Side-chain requirements for a nanobody against an Enterobacteriaceae lipoprotein

The site on this Enterobacteriaceae lipoprotein poses a problem of mixed chemistry. It consists mostly of β-strands that expose nonpolar side chains among acidic and basic ones, with a helix at one edge. A binder has to cover the greasy surface without burying charged or polar groups that find no partner. All structures and binding effects described here come from computed models of the complex, and none is measured.

Target sequence: MKKILLALAIPLVLAGCKPGEEKAISLAKSEVAANLKDPASAQFRNVKVAKMMDADEGRVFAIVCGEINGKNGFGAYAGFHPFFVELNMKSKGMFSKGVDYTLGKHFLSSRETPPLPDYTERCQ

Starting nanobody sequence: QVQLQESGGGLVQAGGSLRLSCAASGSIPDDVAMTWYRQAPGKQREWVATMFFDLMQFYASSVEGRFTLSRDNAKNTVYLQMNSLKPEDTAVYYCNLRRKKGKYWGQGTQVTVSS

Predicted structure:
């Protein structure tokens, strides 16, 4: 009996082992910026986790929405454009702080590619 | 309280198809994850596919292109269409409904794929 109660005294110590909103935002920003000609210059605004749900075994599904502004091939900023990224994330285990992930659908709009209905369904 | 009931399992030859159903006892809200897991004897449970917020779908790499999720909200049922079945797909398949405040499991349905 006493040992069982002590086991219950370590609740959620591993709660930080599964990916959270900060990690989802970080991954989404990195993935969207990687599509720019100058990723290091990327500016972000209004970045949020629009939808998120935990699953068993440290798996987390998320949709991150926001706006990105990057330099074009002439070194000029062209303005903020909406994006979304769908993420399927899983922690690598208790001995690693990394996250395995795959992308679902993702979208980066431009002046010539306005937001699609997919963006509205996911972000609004 | 939601109750889940799987059906559609059975014995099929390699290359064949099955459609699994997961029927819920009440309406399925939009803000859920509906997931199929499978477990073969002596192995850990394996994630197969998830329909997230009745909006998007993720598949394990081992089943992508062969398995397809769908949902019939009028029947409160999620389906897993399994095509091009392989012996390694042999397992008990479980459906799971995940909400912010809880999760619900079905009892499982056996799928056996003969070579």

Residues are numbered sequentially along each chain, without an antibody numbering scheme. Substitutions always refer to the nanobody, and target residues are identified as such. In the starting model, CDR2 lies across target M53, F61 and I63, framework W47 rests on target R59 and F61, and framework R45 pairs with target D56 and E57. Each round is compared with the parent sequence, meaning the best design up to that point.

Round 1. D31W in CDR1 makes the modelled interaction weaker. The aspartate only grazes target M53, and the tryptophan variant cannot be placed reliably on the target. So slight an original contact does not explain the loss.

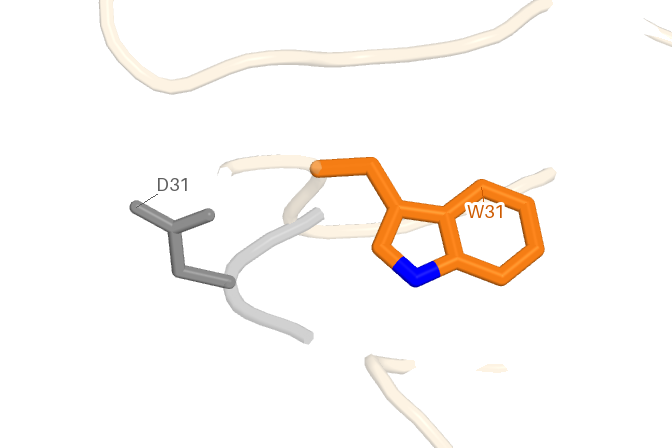
D31W overlaid on the parent's pose with no target residue near enough to draw; in all close-ups, old side chains are gray, new ones orange and target residues blue. These views use one predicted model apiece and draw its polar contacts as dashes; the text counts only contacts that most of the models share.

Round 2. With V32I, also in CDR1, predicted affinity decreases. The valine lies at the fringe of target M53, and adding one methylene leaves the binding position uncertain. The loop may have little room for extra bulk here.

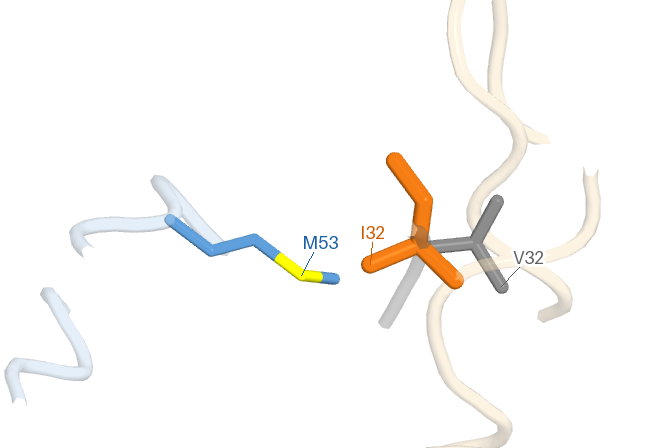
V32I beside target M53.

Round 3. L55G+M56S+R98Q+K100G is predicted to bind worse, and no dependable complex emerges. In the parent, L55 lies against target K51, E121 and R122, and M56 against target I63 and E86. In CDR3, R98 rests on target M53 and K100 brushes it. Shortening all four side chains plausibly removes too much contact surface, but their effects cannot be separated.

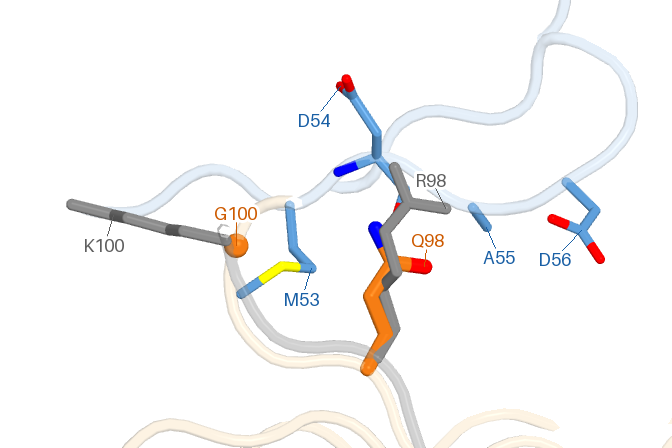
R98Q and K100G overlaid on the parent's pose, with target M53, D54, A55 and D56.

Round 4. Under D31E+F53W+M56N the modelled interface deteriorates. F53 normally covers target K51 and M53, while M56 offers a flexible nonpolar chain to target I63. A larger ring or a polar amide could disturb this packing, although the variant's placement is too uncertain to show either.

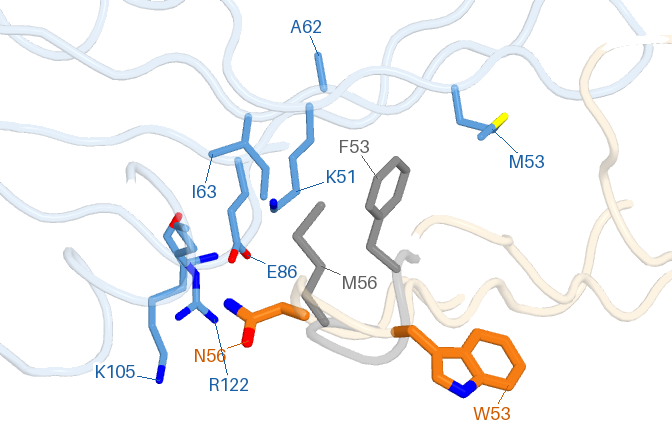
M56N and F53W overlaid on the parent's pose, near target K51, M53, I63 and E86.

Round 5. D31H+V32D+R98S leaves predicted affinity about the same, and the parent is kept. H31 skims target M53 as the aspartate does, and D32 has no lasting contact. S98 trades the arginine's packing on target M53 for glancing contact with target M53 and D54, while L55 leaves target K51. These contacts appear to matter little at this stage, unless the changes offset one another.

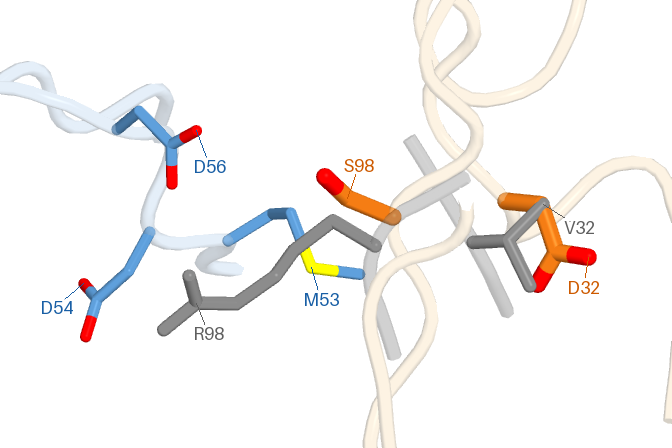
R98S and V32D, with target M53, D54 and D56.

Round 6. A33F in CDR1 is predicted to bind worse. The alanine just reaches target M53, and the phenylalanine variant has no well-defined position on the target. A rigid ring may be too large for the space, even beside a nonpolar neighbour.

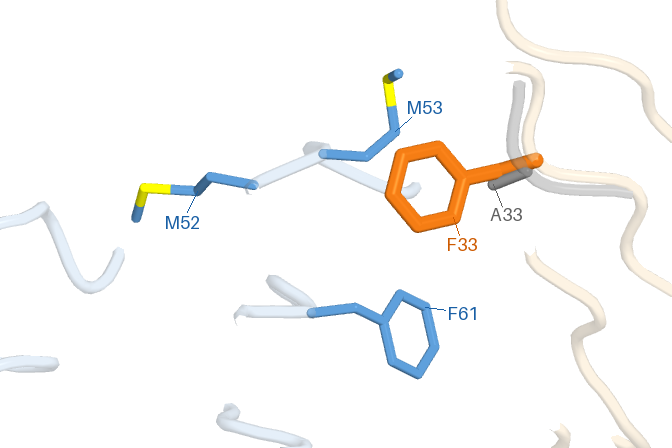
A33F overlaid on the parent's pose, with target M52, M53 and F61.

Round 7. For T50S+F53I+F58R+K100L the modelled interaction gets weaker, and the docking becomes unreliable. In the parent, T50 and F58 both lie on target F61, and F58 extends to target E86, L87, N88 and G104. Replacing that broad ring contact with a charged chain is a plausible cause, though the other substitutions may contribute.

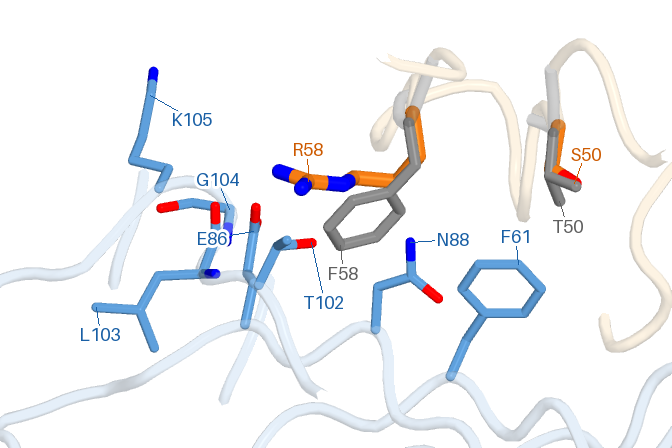
F58R and T50S overlaid on the parent's pose, near target F61, E86, N88 and G104.

Round 8. Predicted affinity decreases with K100D, which gives no trustworthy model of the complex. The lysine has only a passing contact with target M53. Reversing its charge may be unfavourable near the acidic stretch around target D54 and D56, but no contact demonstrates this.

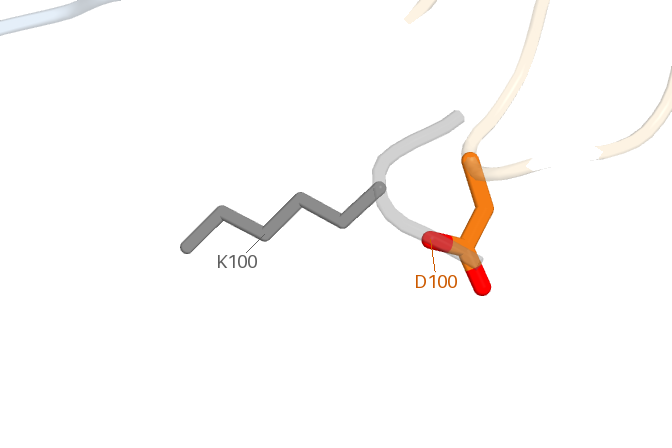
K100D, with no target residue near enough to draw.

Round 9. The modelled interface deteriorates with T50S+F52L+M56L+R99Q. F52 in the parent spans target K51, M52, M53, F61 and A62, whereas R99 hardly reaches the target. Leucine may be unable to cover the same area as the ring, but the variant does not settle into a position from which to judge.

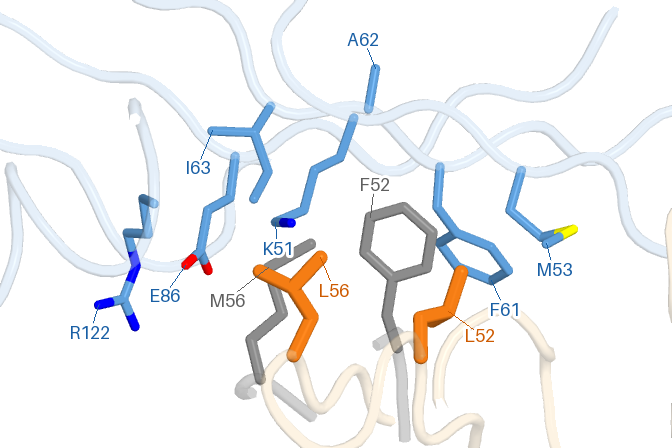
F52L and M56L, near target K51, M53, F61, I63 and E86.

Round 10. K103E in CDR3 is predicted to bind about as well as the parent, which is retained. A salt bridge to target D56 gives way to two neighbouring negative charges. Meanwhile R98 moves off target M53, rests on target A55 and hydrogen-bonds to the backbone of target D54. This may compensate, or the exposed salt bridge may be worth little.

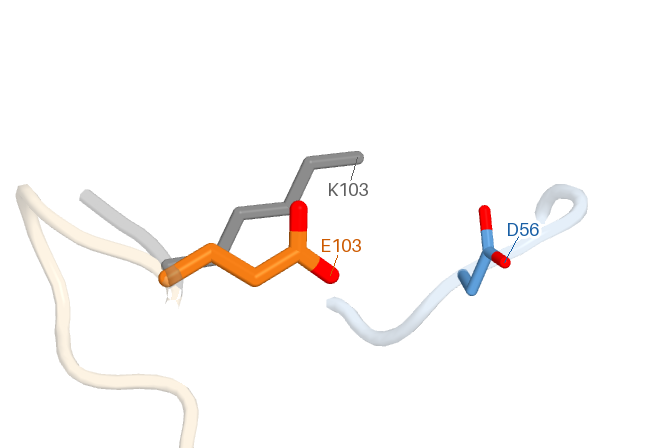
K103E beside target D56.

Round 11. With A33I+D54P+L55Y+M56S the modelled interaction gets much stronger, and this variant becomes the parent sequence. I33 fills in against target M53, A55 and F61, which the alanine largely leaves uncovered. S56 replaces methionine packing with a hydrogen bond to target E86, a natural partner for a hydroxyl. Y55 keeps only target E121 from the leucine's contacts, and P54, which may stiffen CDR2, grazes target K51.

Elsewhere, F53 exchanges packing on target K51 for a hydrogen bond from its backbone, and R98 shifts from target M53 to target D54 and A55. No single substitution can be credited. M56S also appears in the weaker design of round 3, so its value probably depends on its surroundings.

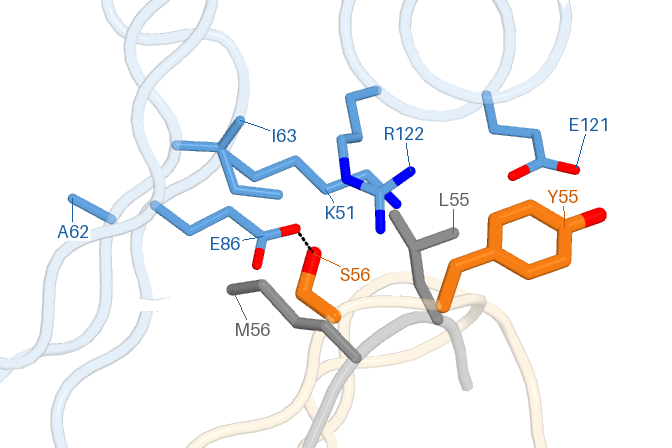
M56S and L55Y, near target K51, I63, E86, E121 and R122.

Round 12. F52Y+F53I+R98Q is predicted to bind far worse. Y52 keeps most of the phenylalanine's neighbours, but I53 loses the backbone hydrogen bond to target K51. Q98 retains only target A55, giving up the bond to target D54 and a salt bridge to target D56. I33, W47 and T50 all come away from target F61, suggesting a loosened nonpolar core that new contacts from Y37, Y55 and S56 do not offset.

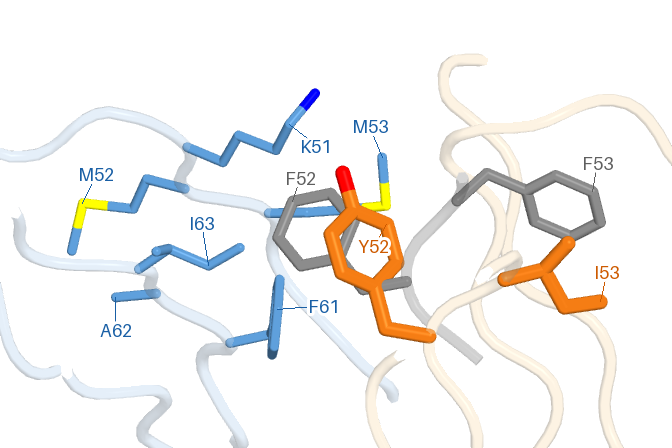
F52Y and F53I, near target K51, M53, F61 and I63.

Round 13. Predicted affinity decreases sharply with D31A+Y55N+S56L+R98Y, and the complex can no longer be modelled with confidence. The set removes the ring lying on target E121, the hydroxyl bonded to target E86 and the positive charge paired with target D56. Any of these losses could contribute.

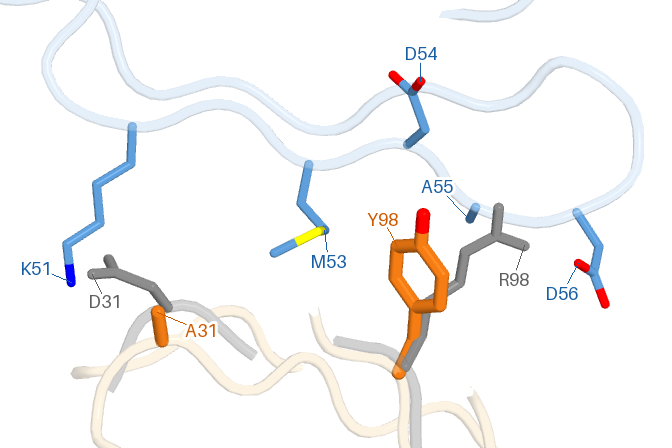
R98Y and D31A overlaid on the parent's pose, near target K51, M53, D54 and D56.

Round 14. With V32S the modelled interface improves, and the substitution is carried forward. The valine only brushes target M53 and the serine makes no steady contact, so the benefit is probably indirect. D31 now lies against target K51, while R98 returns to target M53 and gives up its bond to target D54. Together with round 2, this suggests that a smaller side chain lets CDR1 sit more favourably.

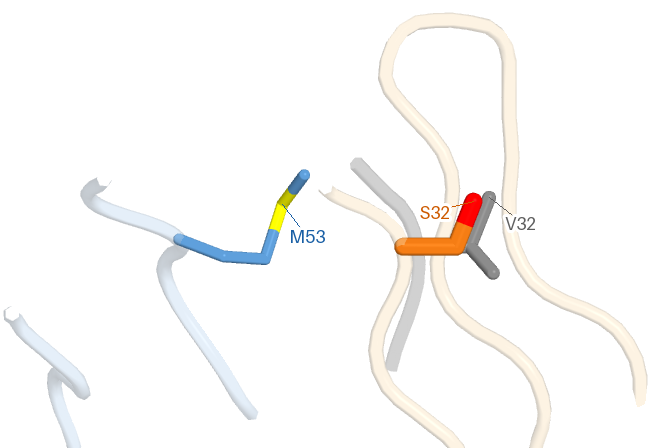
V32S beside target M53.

Round 15. T50F+F53Q+Q57Y+R98H makes the modelled interaction much weaker. F50 reaches target A55, F61 and N88, but I33 loses target F61. Q53 drops the backbone bond to target K51, and Y57 loses the backbone pairing between Q57 and target K105. H98 bonds to the backbone of target D56 in place of the arginine's salt bridge, and D31 loses its salt bridge to target K51. The added packing apparently cannot make up for the lost polar links.

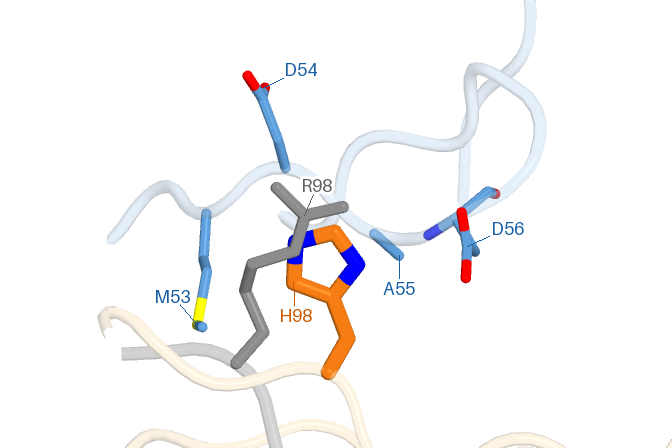
R98H, with target M53, D54, A55 and D56.

Round 16. F52Y alone is predicted to bind much worse. The phenylalanine touches target K51, M52, M53, F61 and I63, whereas the tyrosine keeps only target K51 and F61. W47 leaves target F61 and R45 loses target D56, although N96 gains a hydrogen bond to the latter. In this arrangement the added hydroxyl seems to enter a nonpolar patch without finding a partner.

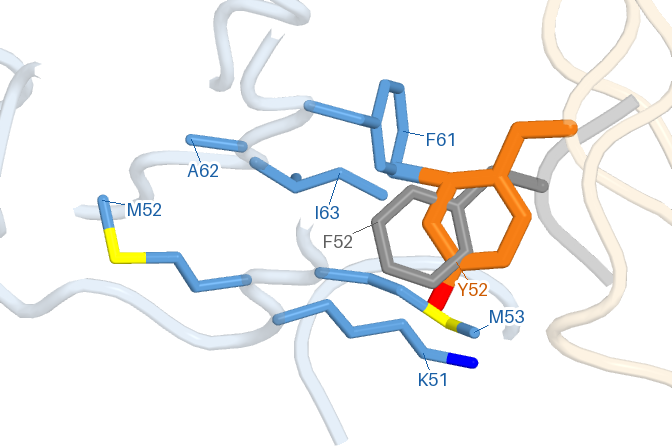
F52Y, near target K51, M53, F61 and I63.

Round 17. With F52Y+F53I+Q57T predicted affinity increases, and all three substitutions pass into the parent sequence. The nanobody shifts on the target, so that Y52 covers target M53, A55, F61 and N88 and hydrogen-bonds to target N88. Y55 moves onto target K51, M53 and F61. In exchange, I53 and T57 lose the backbone bonds to target K51 and K105, I33 and W47 leave target F61, and R45 leaves target D56.

The comparison with round 16 shows that the effect of Y52 depends on F53I, Q57T or both, perhaps because the shift gives its hydroxyl a partner. F52Y and F53I also occur together in round 12, so that pair does not guarantee a gain.

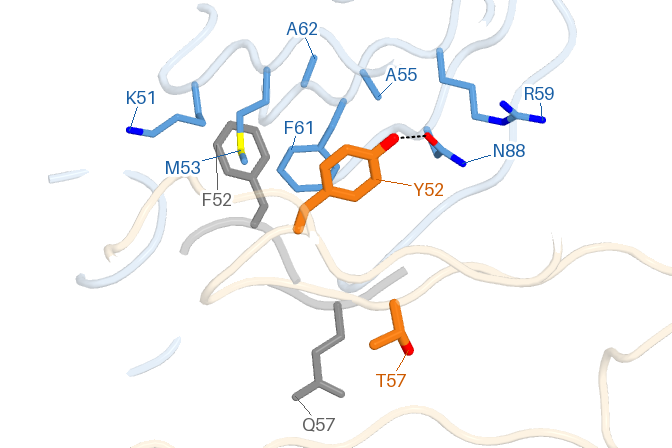
F52Y and Q57T, near target M53, A55, F61 and N88.

Round 18. The modelled interface deteriorates markedly with S56K. The serine hydrogen-bonds to target E86 and to the backbone of target K105. The lysine lies against target G104 and bonds to target E86 only through its own backbone, forming no salt bridge. Y52 also loses its packing on target N88, and R98 its packing on target A55. A short hydroxyl side chain appears to fit better here than a long cation, despite the adjacent acid.

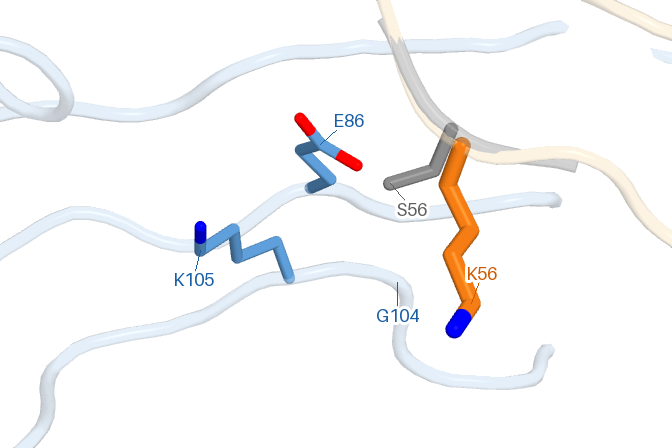
S56K, with target E86, G104 and K105.

Round 19. F58M causes a large decrease in predicted affinity. The ring spreads across target F61, N88, T102, L103 and G104, while methionine retains only target N88. The hydrogen bonds from Y52 to target N88 and from S56 to target E86 also disappear, and new ones from Y37 and S56 do not compensate. The flat ring probably both covers the strands and holds its neighbours in place.

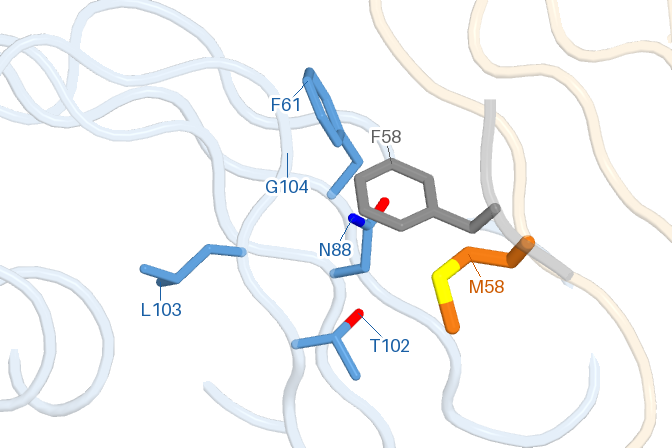
F58M, with target F61, N88, T102, L103 and G104.

The best design overall is that of round 17, which carries V32S+A33I+F52Y+F53I+D54P+L55Y+M56S+Q57T. Its interface is modelled with confidence, and it is predicted to bind far better than the starting nanobody.

Final nanobody sequence: QVQLQESGGGLVQAGGSLRLSCAASGSIPDDSIMTWYRQAPGKQREWVATMYIPYSTFYASSVEGRFTLSRDNAKNTVYLQMNSLKPEDTAVYYCNLRRKKGKYWGQGTQVTVSS

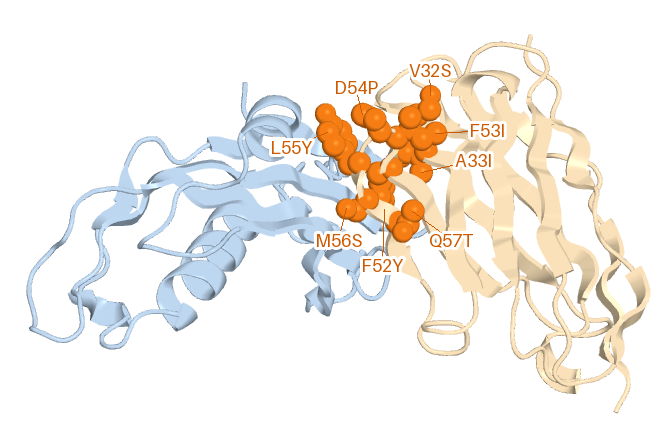
The whole final complex, with the target in pale blue, the nanobody in pale orange and side chains that differ from the start as orange spheres.

For this target, the predictions favour an aromatic CDR2 over the nonpolar patch around target M53 and F61. Nanobody F58 covers the strands from target F61 to G104, Y55 reaches from target M53 to I63 and R122, and the aliphatic I33 fills in beside target M53 and A55. Position 52 favours a ring, with tyrosine preferred only in the setting where it can bond to target N88. Serine suits position 56, beside target E86 and the K105 backbone, and also position 32, where it has no direct partner.

Complementary charges line the rim: nanobody D31 with target K51, R45 with target E57, and R98 and K103 with target D56. Their individual value is less certain, since R98 and K103 can each be replaced in the starting design with little predicted change. The models disfavour large rings at nanobody positions 31 and 33, extra bulk at 32, an unpartnered hydroxyl at 52, lysine at 56, loss of the ring at 58 and aspartate at 100.